# Side-chain changes in a minibinder against ribosomal protein bS6

The starting design is a 69-residue helical minibinder that lays its fourth helix across the β-sheet of small ribosomal subunit protein bS6 from Bacillota. All structures and binding outcomes here are predictions, with no experimental measurements behind them.

Target sequence: MRRETGLKYELVYIIDPDVDEEARKALIERFGAMIESNGGTVEKTDEWGKRHLAYPINDKTEGYYVLVNFTAETSVPREIERNLGITESIMKYMVIRVDEKRSVVKPRAQRVAAQESASAAPATEAPAEPAQDE

Starting design: QDEEAPLYYFVKELRKKGYDVTIEDVKNNPDEFYEMLENMSPEEIEYEEWIILKMALWDYIKKKRKEQQ

Here is the predicted structure of the unmutated complex.
């Protein structure tokens, strides 16, 4: 079994707000199960719910946001995206690879925050060892 | 739907964060802006906002990559 050797991904998709609650629940369960049937592991499903869209999609101003954190082999995201793309009630979708160890080098306006940057985020210990074949 | 509406939102939000960016910058180099987003930390952007910005850019990136084959 290679489940622990996968990469971390986030799937976000927006369900048509006119889909009723039962159909929406079935969609969410279907895509979660699809990830697992392709060898992935769903770590968390976070339903943000119906939200006003930042910009219109298909002339709708609202959409139901679902976020799924999962671990999988690199081939799984493509399969999930393909299935989302043929599902009519999915207005938009995206799969993101998550790299928690990647530091961000960002220019930032530092003037306002210079005095307040003393609050410490918890320092994390060294990263855990890479996933093993068990 | 208008492909540029997501880009207008993207640029607007980045400008709010202090980035000097234009619509044309993103249209010409969308992959670089996607990488920039992937390198942002939770301290710089709320998680929900980060996801929404990446979605705004993603469809454009996919189309651009197809056109560059």
């Amino acid at each position: 079994m290679r489940r622990e050797t996968g990469l971390k991904y986030e799937l976000v998709y927006i369900i048509d707000p006119d889909v009723d609650e039962e159909a929406r629940k079935a969609l969410i369960e279907r895509f979660g199960a699809m990830i697992e049937s392709n060898g992935g592991t769903v770590e968390k499903t976070d339903e943000w719910g119906k939200r006003h869209l930042a910009y219109p999609i298909n002339d709708k101003t609202e959409g139901y946001y679902v976020l799924v954190n999962f671990t999988a082999e690199t081939s799984v995201p493509r399969e999930i995206e393909r299935n989302l793309g043929i599902t009519e009630s999915i207005m938009k979708y995206m799969v993101i690879r998550v790299d928690e160890k990647r530091s961000v080098v960002k220019p930032r306006a530092q003037r306002v925050a210079a005095q307040e940057s003393a609050s410490a985020a918890p320092a994390t210990e060294a990263p855990a060892e890479p996933a093993q074949d068990e | 739907q208008d492909e540029e509406a997501p880009l207008y939102y993207f640029v607007k939000e980045l400008r709010k964060k202090g980035y000097d960016v234009t619509i044309e910058d993103v249209k010409n180099n969308p992959d670089e802006f996607y990488e920039m987003l992937e390198n942002m930390s939770p301290e710089e952007i709320e998680y929900e906002e980060w996801i929404i910005l990446k979605m705004a850019l993603w469809d454009y990136i996919k189309k651009k990559r197809k056109e560059q084959q």

Binder Ile51 rests on target Val12, Trp48 and Leu67, and binder Met55 on target Val12, Ile14, Lys92, Tyr93 and Met94. Binder Lys54 and Trp58 meet target Ile96 and Met94, respectively, while binder Pro6, Tyr9 and Ala56 gather around Tyr55 in a target loop. Polar links join binder Tyr47, Glu48 and Asp59 to target Glu10, Arg51 and Lys92, respectively. Each trial modifies the template, meaning the best design so far.

## Trial 1: Y19F/M55Y

Predicted binding after Y19F/M55Y is weaker. Binder Tyr19 has no lasting contact, whereas Met55 is central to the interface, and the variant cannot be placed reliably. A rigid tyrosine may fit poorly where flexible methionine lies against the sheet, although the changes are not separated.

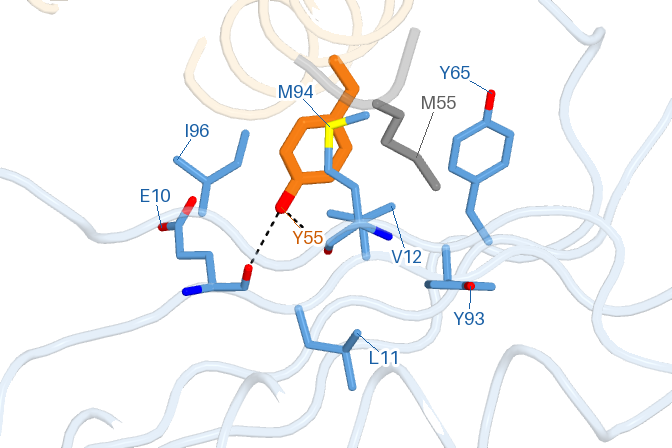
M55Y near target Val12, Tyr93 and Met94, with the old side chain gray, the new one orange and target residues blue. Only one of the repeated predictions is pictured each time, with dashes for its possible hydrogen bonds; the text counts only contacts that most of the models share.

## Trial 2: E48V/K54M

In the presence of E48V/K54M, modelled binding appears essentially unaffected, and the template stays. Binder Val48 still touches target Trp48 but cannot form the salt bridge to target Arg51. As the binder shifts, its residue 54 moves from target Ile96 to Met94, and its Trp50 reaches target Ile96. New nonpolar packing may offset the lost charge pair.

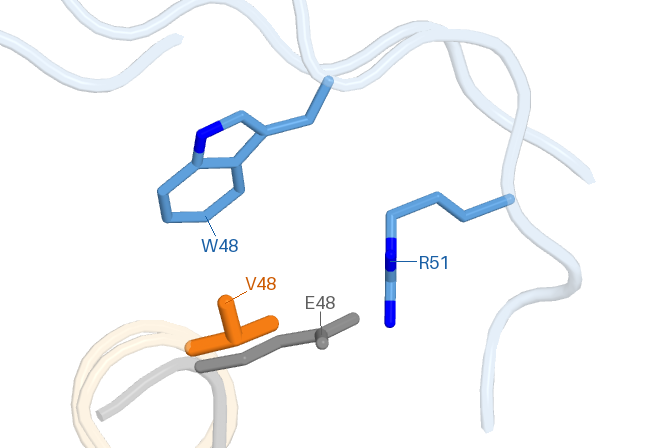
E48V beside target Trp48 and Arg51, with the old binder superimposed on the new pose.

## Trial 3: M40I/S41V/E48D/I51F

Carrying M40I/S41V/E48D/I51F, the modelled complex appears less stable than the template. No dependable pose emerges. In the template, binder Met40 and Ser41 make little or no contact, while Glu48 and Ile51 both lean on target Trp48. Phenylalanine may crowd the sheet, and the shorter aspartate may fail to reach target Arg51.

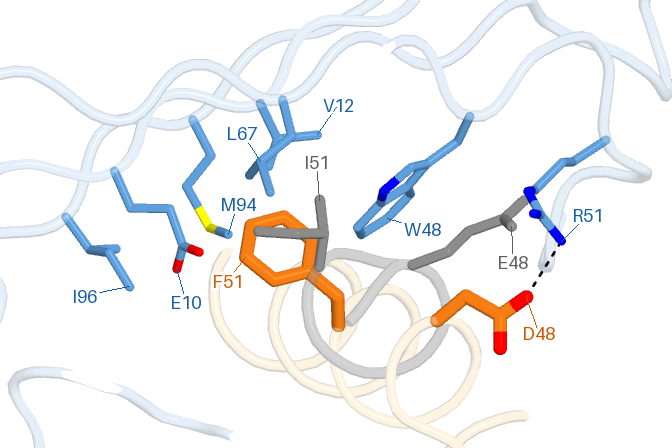
I51F and E48D near target Val12, Trp48, Arg51 and Leu67.

## Trial 4: W50Y/K54L

For the W50Y/K54L variant, binding is predicted to improve greatly, and it becomes the template. Binder Leu54 covers target Met94 and Ile96, where lysine meets only the latter. Binder residue 50 goes from grazing target Glu10 to grazing Ile96, and the shifted pose also brings binder Trp58 onto target Ile96. Leucine plausibly suits this hydrophobic patch better than charged lysine, but the gain belongs to the pair.

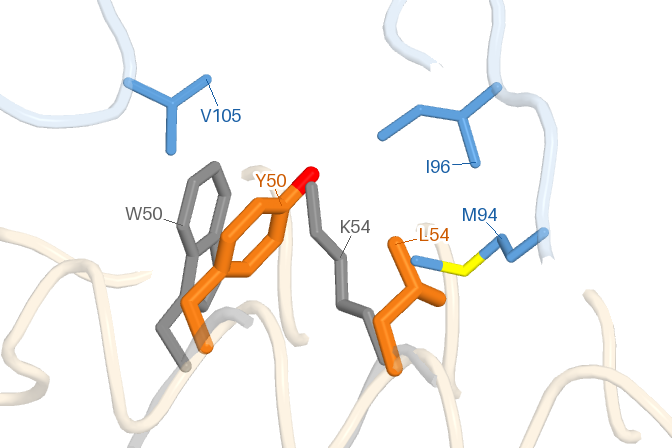
K54L and W50Y near target Met94 and Ile96, with the old binder superimposed on the new pose.

## Trial 5: D20I/T22Q/P42T/Y47D

For this binder, D20I/T22Q/P42T/Y47D hinders predicted binding. The three loop positions make no lasting contact before or after. Binder Tyr47 hydrogen-bonds to target Glu10 and lies against target Trp48 and Leu67, whereas aspartate only brushes the tryptophan. Binder Ile51 also loses target Leu67. A short acid seems ill suited to a partly hydrophobic site beside a glutamate.

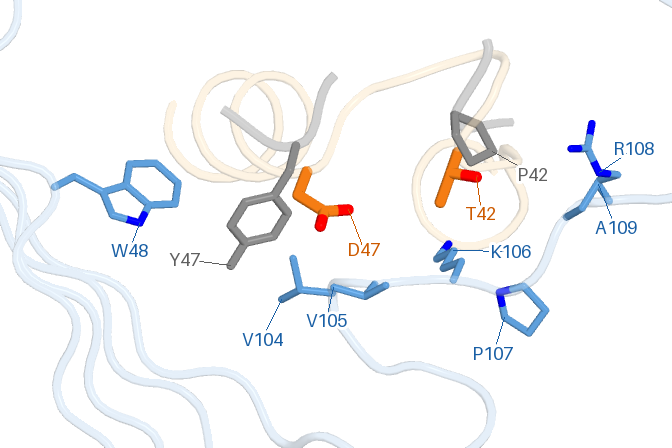
Y47D and P42T with target Trp48 and Val104 through Ala109.

## Trial 6: Y47L/K62I

Computed binding after Y47L/K62I is much weaker. The variant has no trustworthy placement. Leucine cannot reproduce the hydrogen bond from binder Tyr47 to target Glu10, which may matter more than the marginal contact of binder Lys62 with target Tyr93.

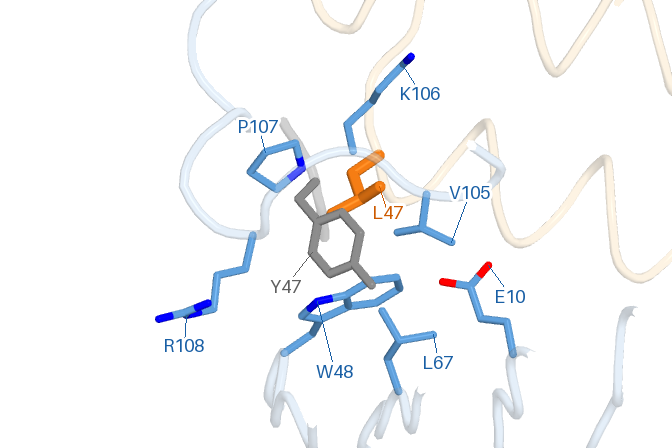
Y47L near target Glu10, Trp48 and Leu67.

## Trial 7: W58R

In the presence of W58R, predicted binding appears greatly diminished. Binder Trp58 spans target Met94 and Ile96, but arginine retains only the methionine. The binder moves, losing its Ile51 contact with target Leu67 and the hydrogen bond from its Ala56 backbone to target Tyr55. The broad indole likely covers this nonpolar patch better than a narrow, charged side chain.

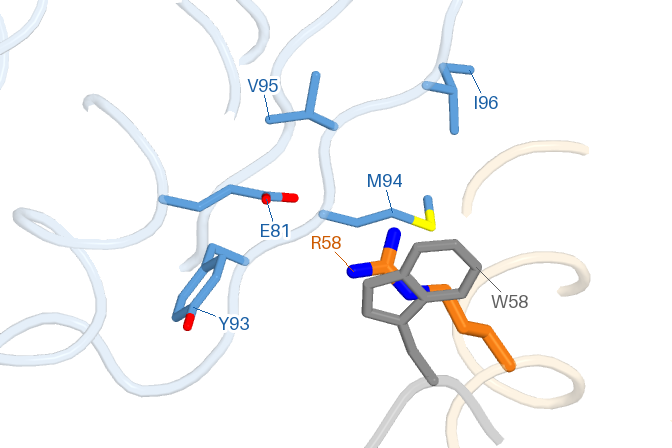
W58R near target Met94, Val95 and Ile96.

## Trial 8: S41Y/P42K/E44N/I52W

Carrying S41Y/P42K/E44N/I52W, the computed complex appears far less stable than the template. Binder Ile52 only skims target Ala54, Tyr55 and Tyr65, while tryptophan presses on these and target Leu53. Binder Tyr41 and, faintly, Lys42 reach target Pro107; binder Asn44 stays free. However, binder Ile51 leaves target Leu67, and binder Ala56 loses its hydrogen bond. Added bulk may lever the helix out of position.

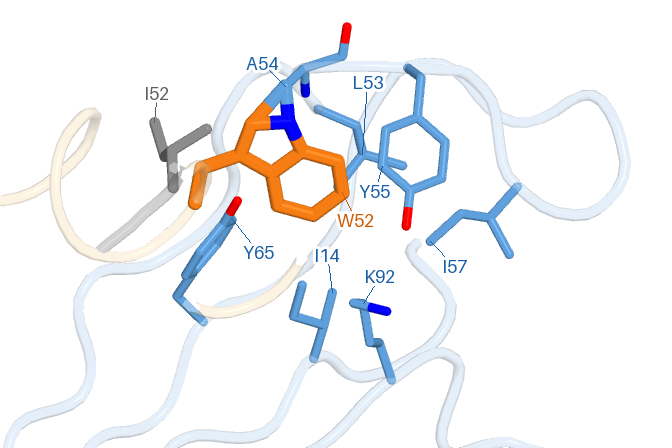
I52W near target Leu53, Ala54, Tyr55 and Tyr65.

## Trial 9: P42E

For the P42E variant, predicted binding persists roughly unchanged, so the template is kept. Binder Pro42 has no steady partner, whereas glutamate pairs with target Arg108 in a shifted pose. Peripheral salt bridges often yield little because water competes for both charges, which may apply here.

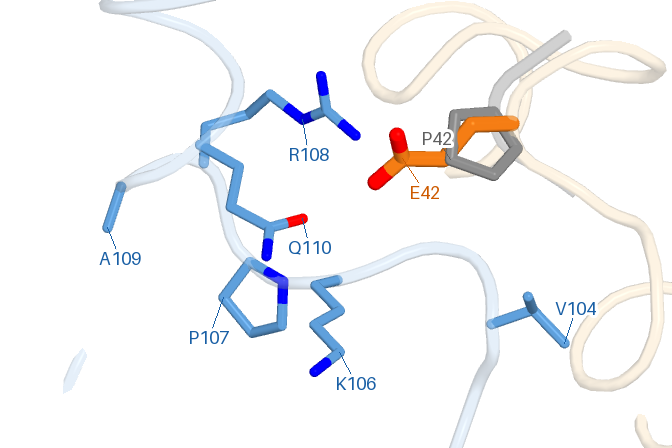
P42E near target Lys106, Pro107 and Arg108.

## Trial 10: Y9F/D20L/Y34I/E46V

For this binder, Y9F/D20L/Y34I/E46V is expected to hinder binding severely. Binder Phe9 preserves the packing against target Ala54 and Tyr55. Binder residue 34 gives up faint contacts with target Ile96 and Arg97, binder Leu20 grazes target Val112, and binder Val46 stays unengaged. The pose moves, breaking the binder's Ala56 hydrogen bond and parting its Trp58 from target Ile96. The contacts do not identify which change is responsible.

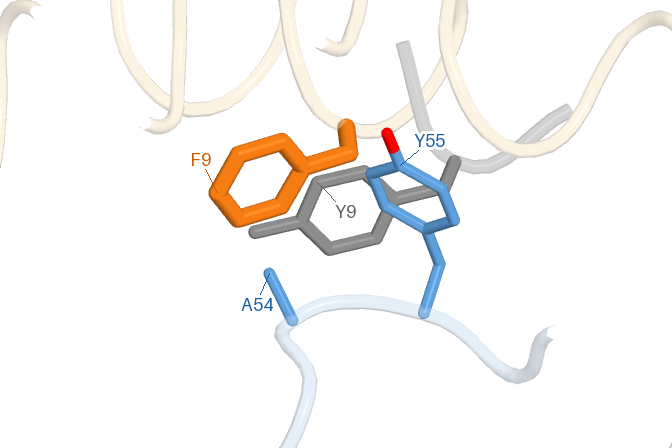
Y9F beside target Ala54 and Tyr55.

## Trial 11: L7A/Y8M/Y19F/W58R

Binding after L7A/Y8M/Y19F/W58R is predicted to be much weaker. Binder positions 7, 8 and 19 remain off the interface, and Arg58 again lacks target Ile96. Target Tyr55 gains a hydrogen bond from binder Asp59 but loses the one from binder Ala56, along with binder Tyr9 packing. W58R is very costly alone and could suffice to explain the result.

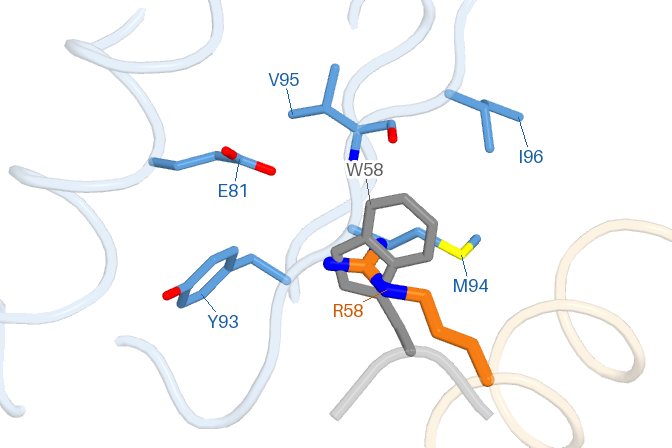
W58R near target Tyr93, Met94 and Ile96.

## Trial 12: I51Q

In the presence of I51Q, computed binding appears sharply diminished. Binder Ile51 sits among target Val12, Trp48 and Leu67, and glutamine leaves no reliable pose. Burying an amide there probably sacrifices hydration without adequate hydrogen bonds in return.

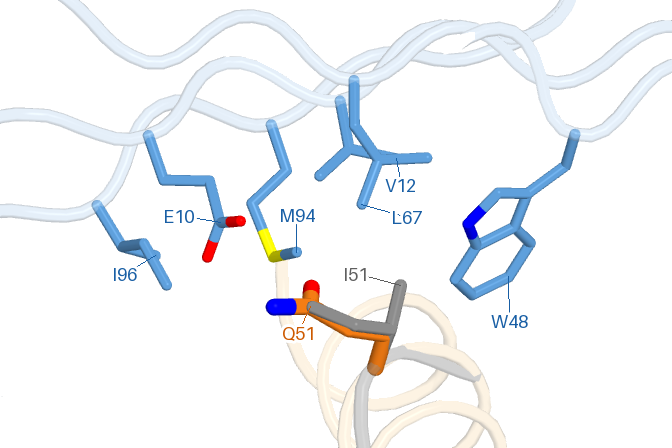
I51Q near target Val12, Trp48 and Leu67, with the variant superimposed on the earlier pose.

## Trial 13: P6D

Carrying P6D, the predicted complex appears much less stable than the template. Aspartate keeps the contact of binder Pro6 with target Tyr55, adds a hydrogen bond to it and pairs with target Lys92. Yet the binder shifts, losing its Ala56 hydrogen bond and its Trp58 contact with target Ile96. The new polar links apparently fail to repay that disruption.

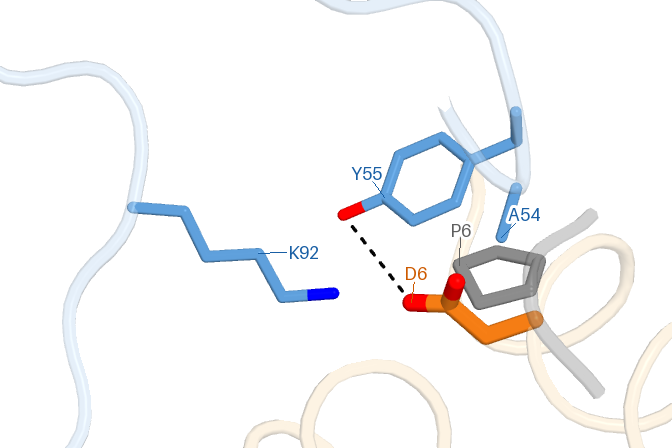
P6D near target Ala54, Tyr55 and Lys92.

## Trial 14: Y47H/E48R/L57I/Y60W

For the Y47H/E48R/L57I/Y60W variant, modelled binding improves, and all four changes enter the template. Binder His47 gives up tyrosine's packing against target Trp48 and Leu67 but keeps the hydrogen bond to target Glu10. Binder Arg48 stays on target Trp48 and forms a salt bridge with target Asp46, although target Arg51, formerly the partner, is now a nearby like charge. Binder Ala56 loses its hydrogen bond, so that bond seems dispensable. Binder positions 57 and 60 have no steady contacts, but an indirect contribution cannot be excluded.

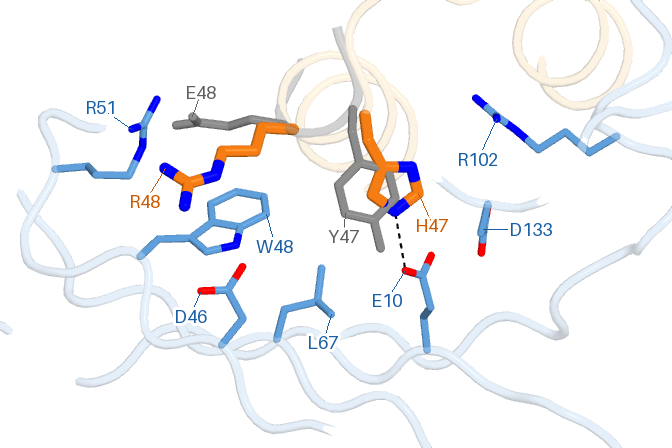
Y47H and E48R near target Glu10, Asp46, Trp48 and Arg51, with the old binder superimposed on the new pose.

## Trial 15: E3P

For this binder, E3P helps predicted binding and is carried forward. Neither residue at binder position 3 steadily touches the target, so direct contacts offer no explanation, though the pose shifts. Proline might stiffen the segment preceding the first helix, or removing a negative charge might help.

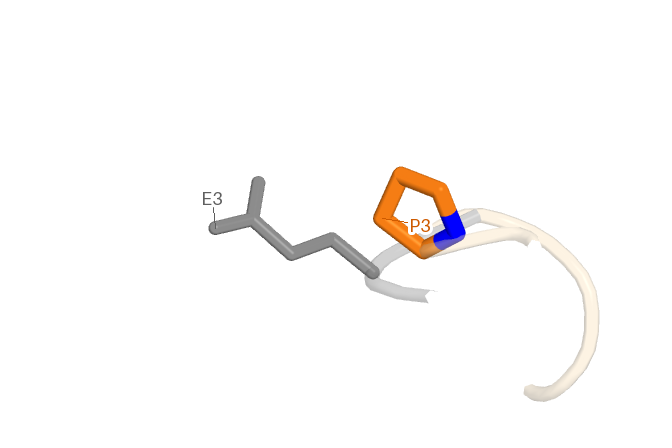
E3P, with no target residue close enough to draw.

## Trial 16: L7A

Modelled binding after L7A is weaker. Binder position 7 is off the interface in both designs. Elsewhere, binder Ile51 loses a contact that the template makes with target Met94, and binder Trp58 loses target Ile96, while binder Tyr34 and Asp59 gain target Met94 and Tyr55, respectively. Leucine may support the binding helix from within the binder's fold.

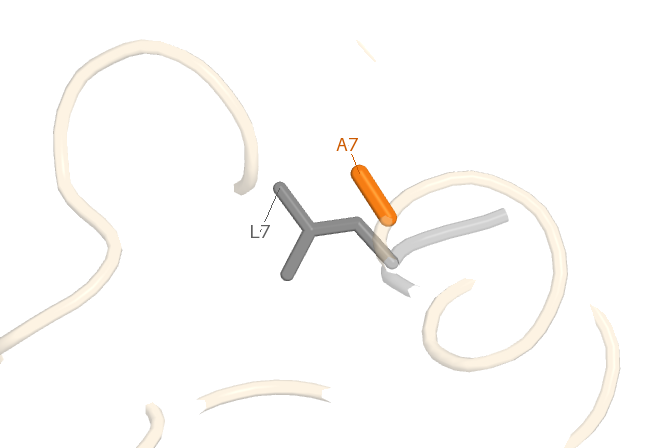
L7A, with no target residue near enough to show.

## Trial 17: P3E/R48E/Y50W/L54K

In the presence of P3E/R48E/Y50W/L54K, modelled binding appears greatly diminished. All four changes restore starting residues. Binder Glu3 makes no steady contact, and Glu48 returns from target Asp46 to Arg51. Binder Tyr50 by now rests on target Ile96, whereas tryptophan merely grazes target Glu10. Binder Lys54 still reaches target Met94 and Ile96, but binder Ile51 loses the former and binder Trp58 the latter. Looser packing over this patch plausibly contributes.

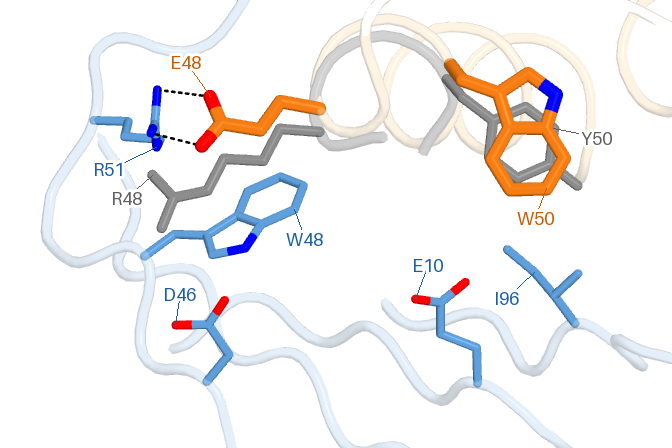
R48E and Y50W near target Glu10, Asp46, Arg51 and Ile96.

## Trial 18: E35T/M55D

Carrying E35T/M55D, the complex is predicted to be far less stable than the template. Binder Thr35 gains a contact with target Val104. Binder Asp55 makes polar links to target Tyr55 and Lys92 but abandons methionine's packing against target Val12, Ile14 and Tyr93. Binder Asp59 also loses its salt bridge to target Lys92. The new acid probably leaves hydrophobic surface poorly covered while competing for that lysine.

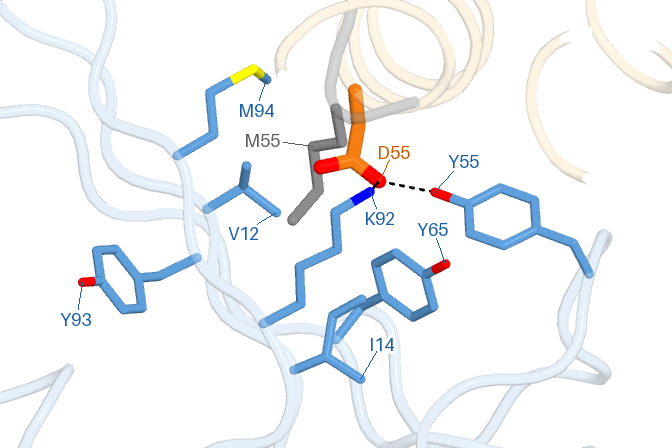
M55D near target Val12, Ile14, Tyr55 and Lys92.

## Trial 19: W58R

For the W58R variant of the current template, predicted binding deteriorates. Binder Arg58 keeps target Met94 and hydrogen-bonds to the backbone of target Val95, but loses target Ile96. Binder Ile51 slips off target Met94, while binder Ala5 and Asp59 engage target Tyr55. These additions may explain why the penalty is milder than in trial 7.

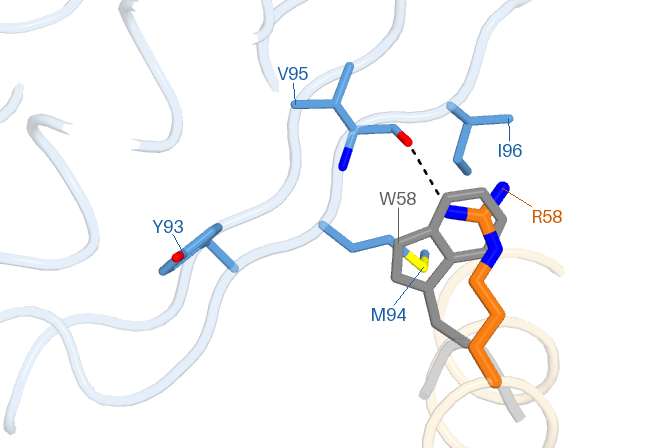
W58R beside target Tyr93 through Ile96.

## What the predictions favor against bS6

The best design comes from trial 15. It carries E3P/Y47H/E48R/W50Y/K54L/L57I/Y60W and is predicted to bind far better than the starting design, with a confidently modelled interface.

Final design: QDPEAPLYYFVKELRKKGYDVTIEDVKNNPDEFYEMLENMSPEEIEHREYIILLMAIWDWIKKKRKEQQ

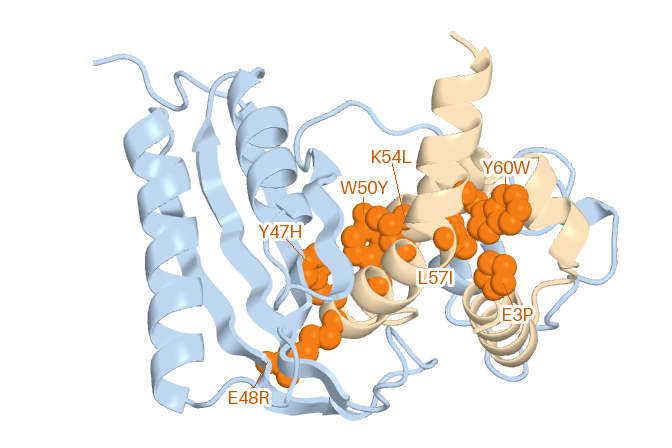
The final complex, with the target pale blue, the binder pale orange and side chains that differ from the start as orange spheres.

The predictions favor a continuous hydrophobic face on the binder's fourth helix. Binder Ile51 and Met55 cover the sheet around target Val12, while binder Tyr50, Leu54 and Trp58 cover the patch formed by target Met94 and Ile96. Single changes support a nonpolar residue at binder position 51 and a broad aromatic at 58; the evidence for the others comes from combinations.

At the rim, the favored design offers target Glu10 a hydrogen-bonding ring at binder position 47, target Asp46 an arginine at 48, and target Lys92 an acid at 59. Binder Pro6, Tyr9 and Ala56 hold target Tyr55, and binder Pro3 and Leu7 are favored despite having no steady contact. The predictions argue against polar or charged replacements on the hydrophobic face and, less directly, against bulky aromatics at binder positions 51, 52 and 55. They also disfavor extra peripheral contacts that come at the expense of the central packing.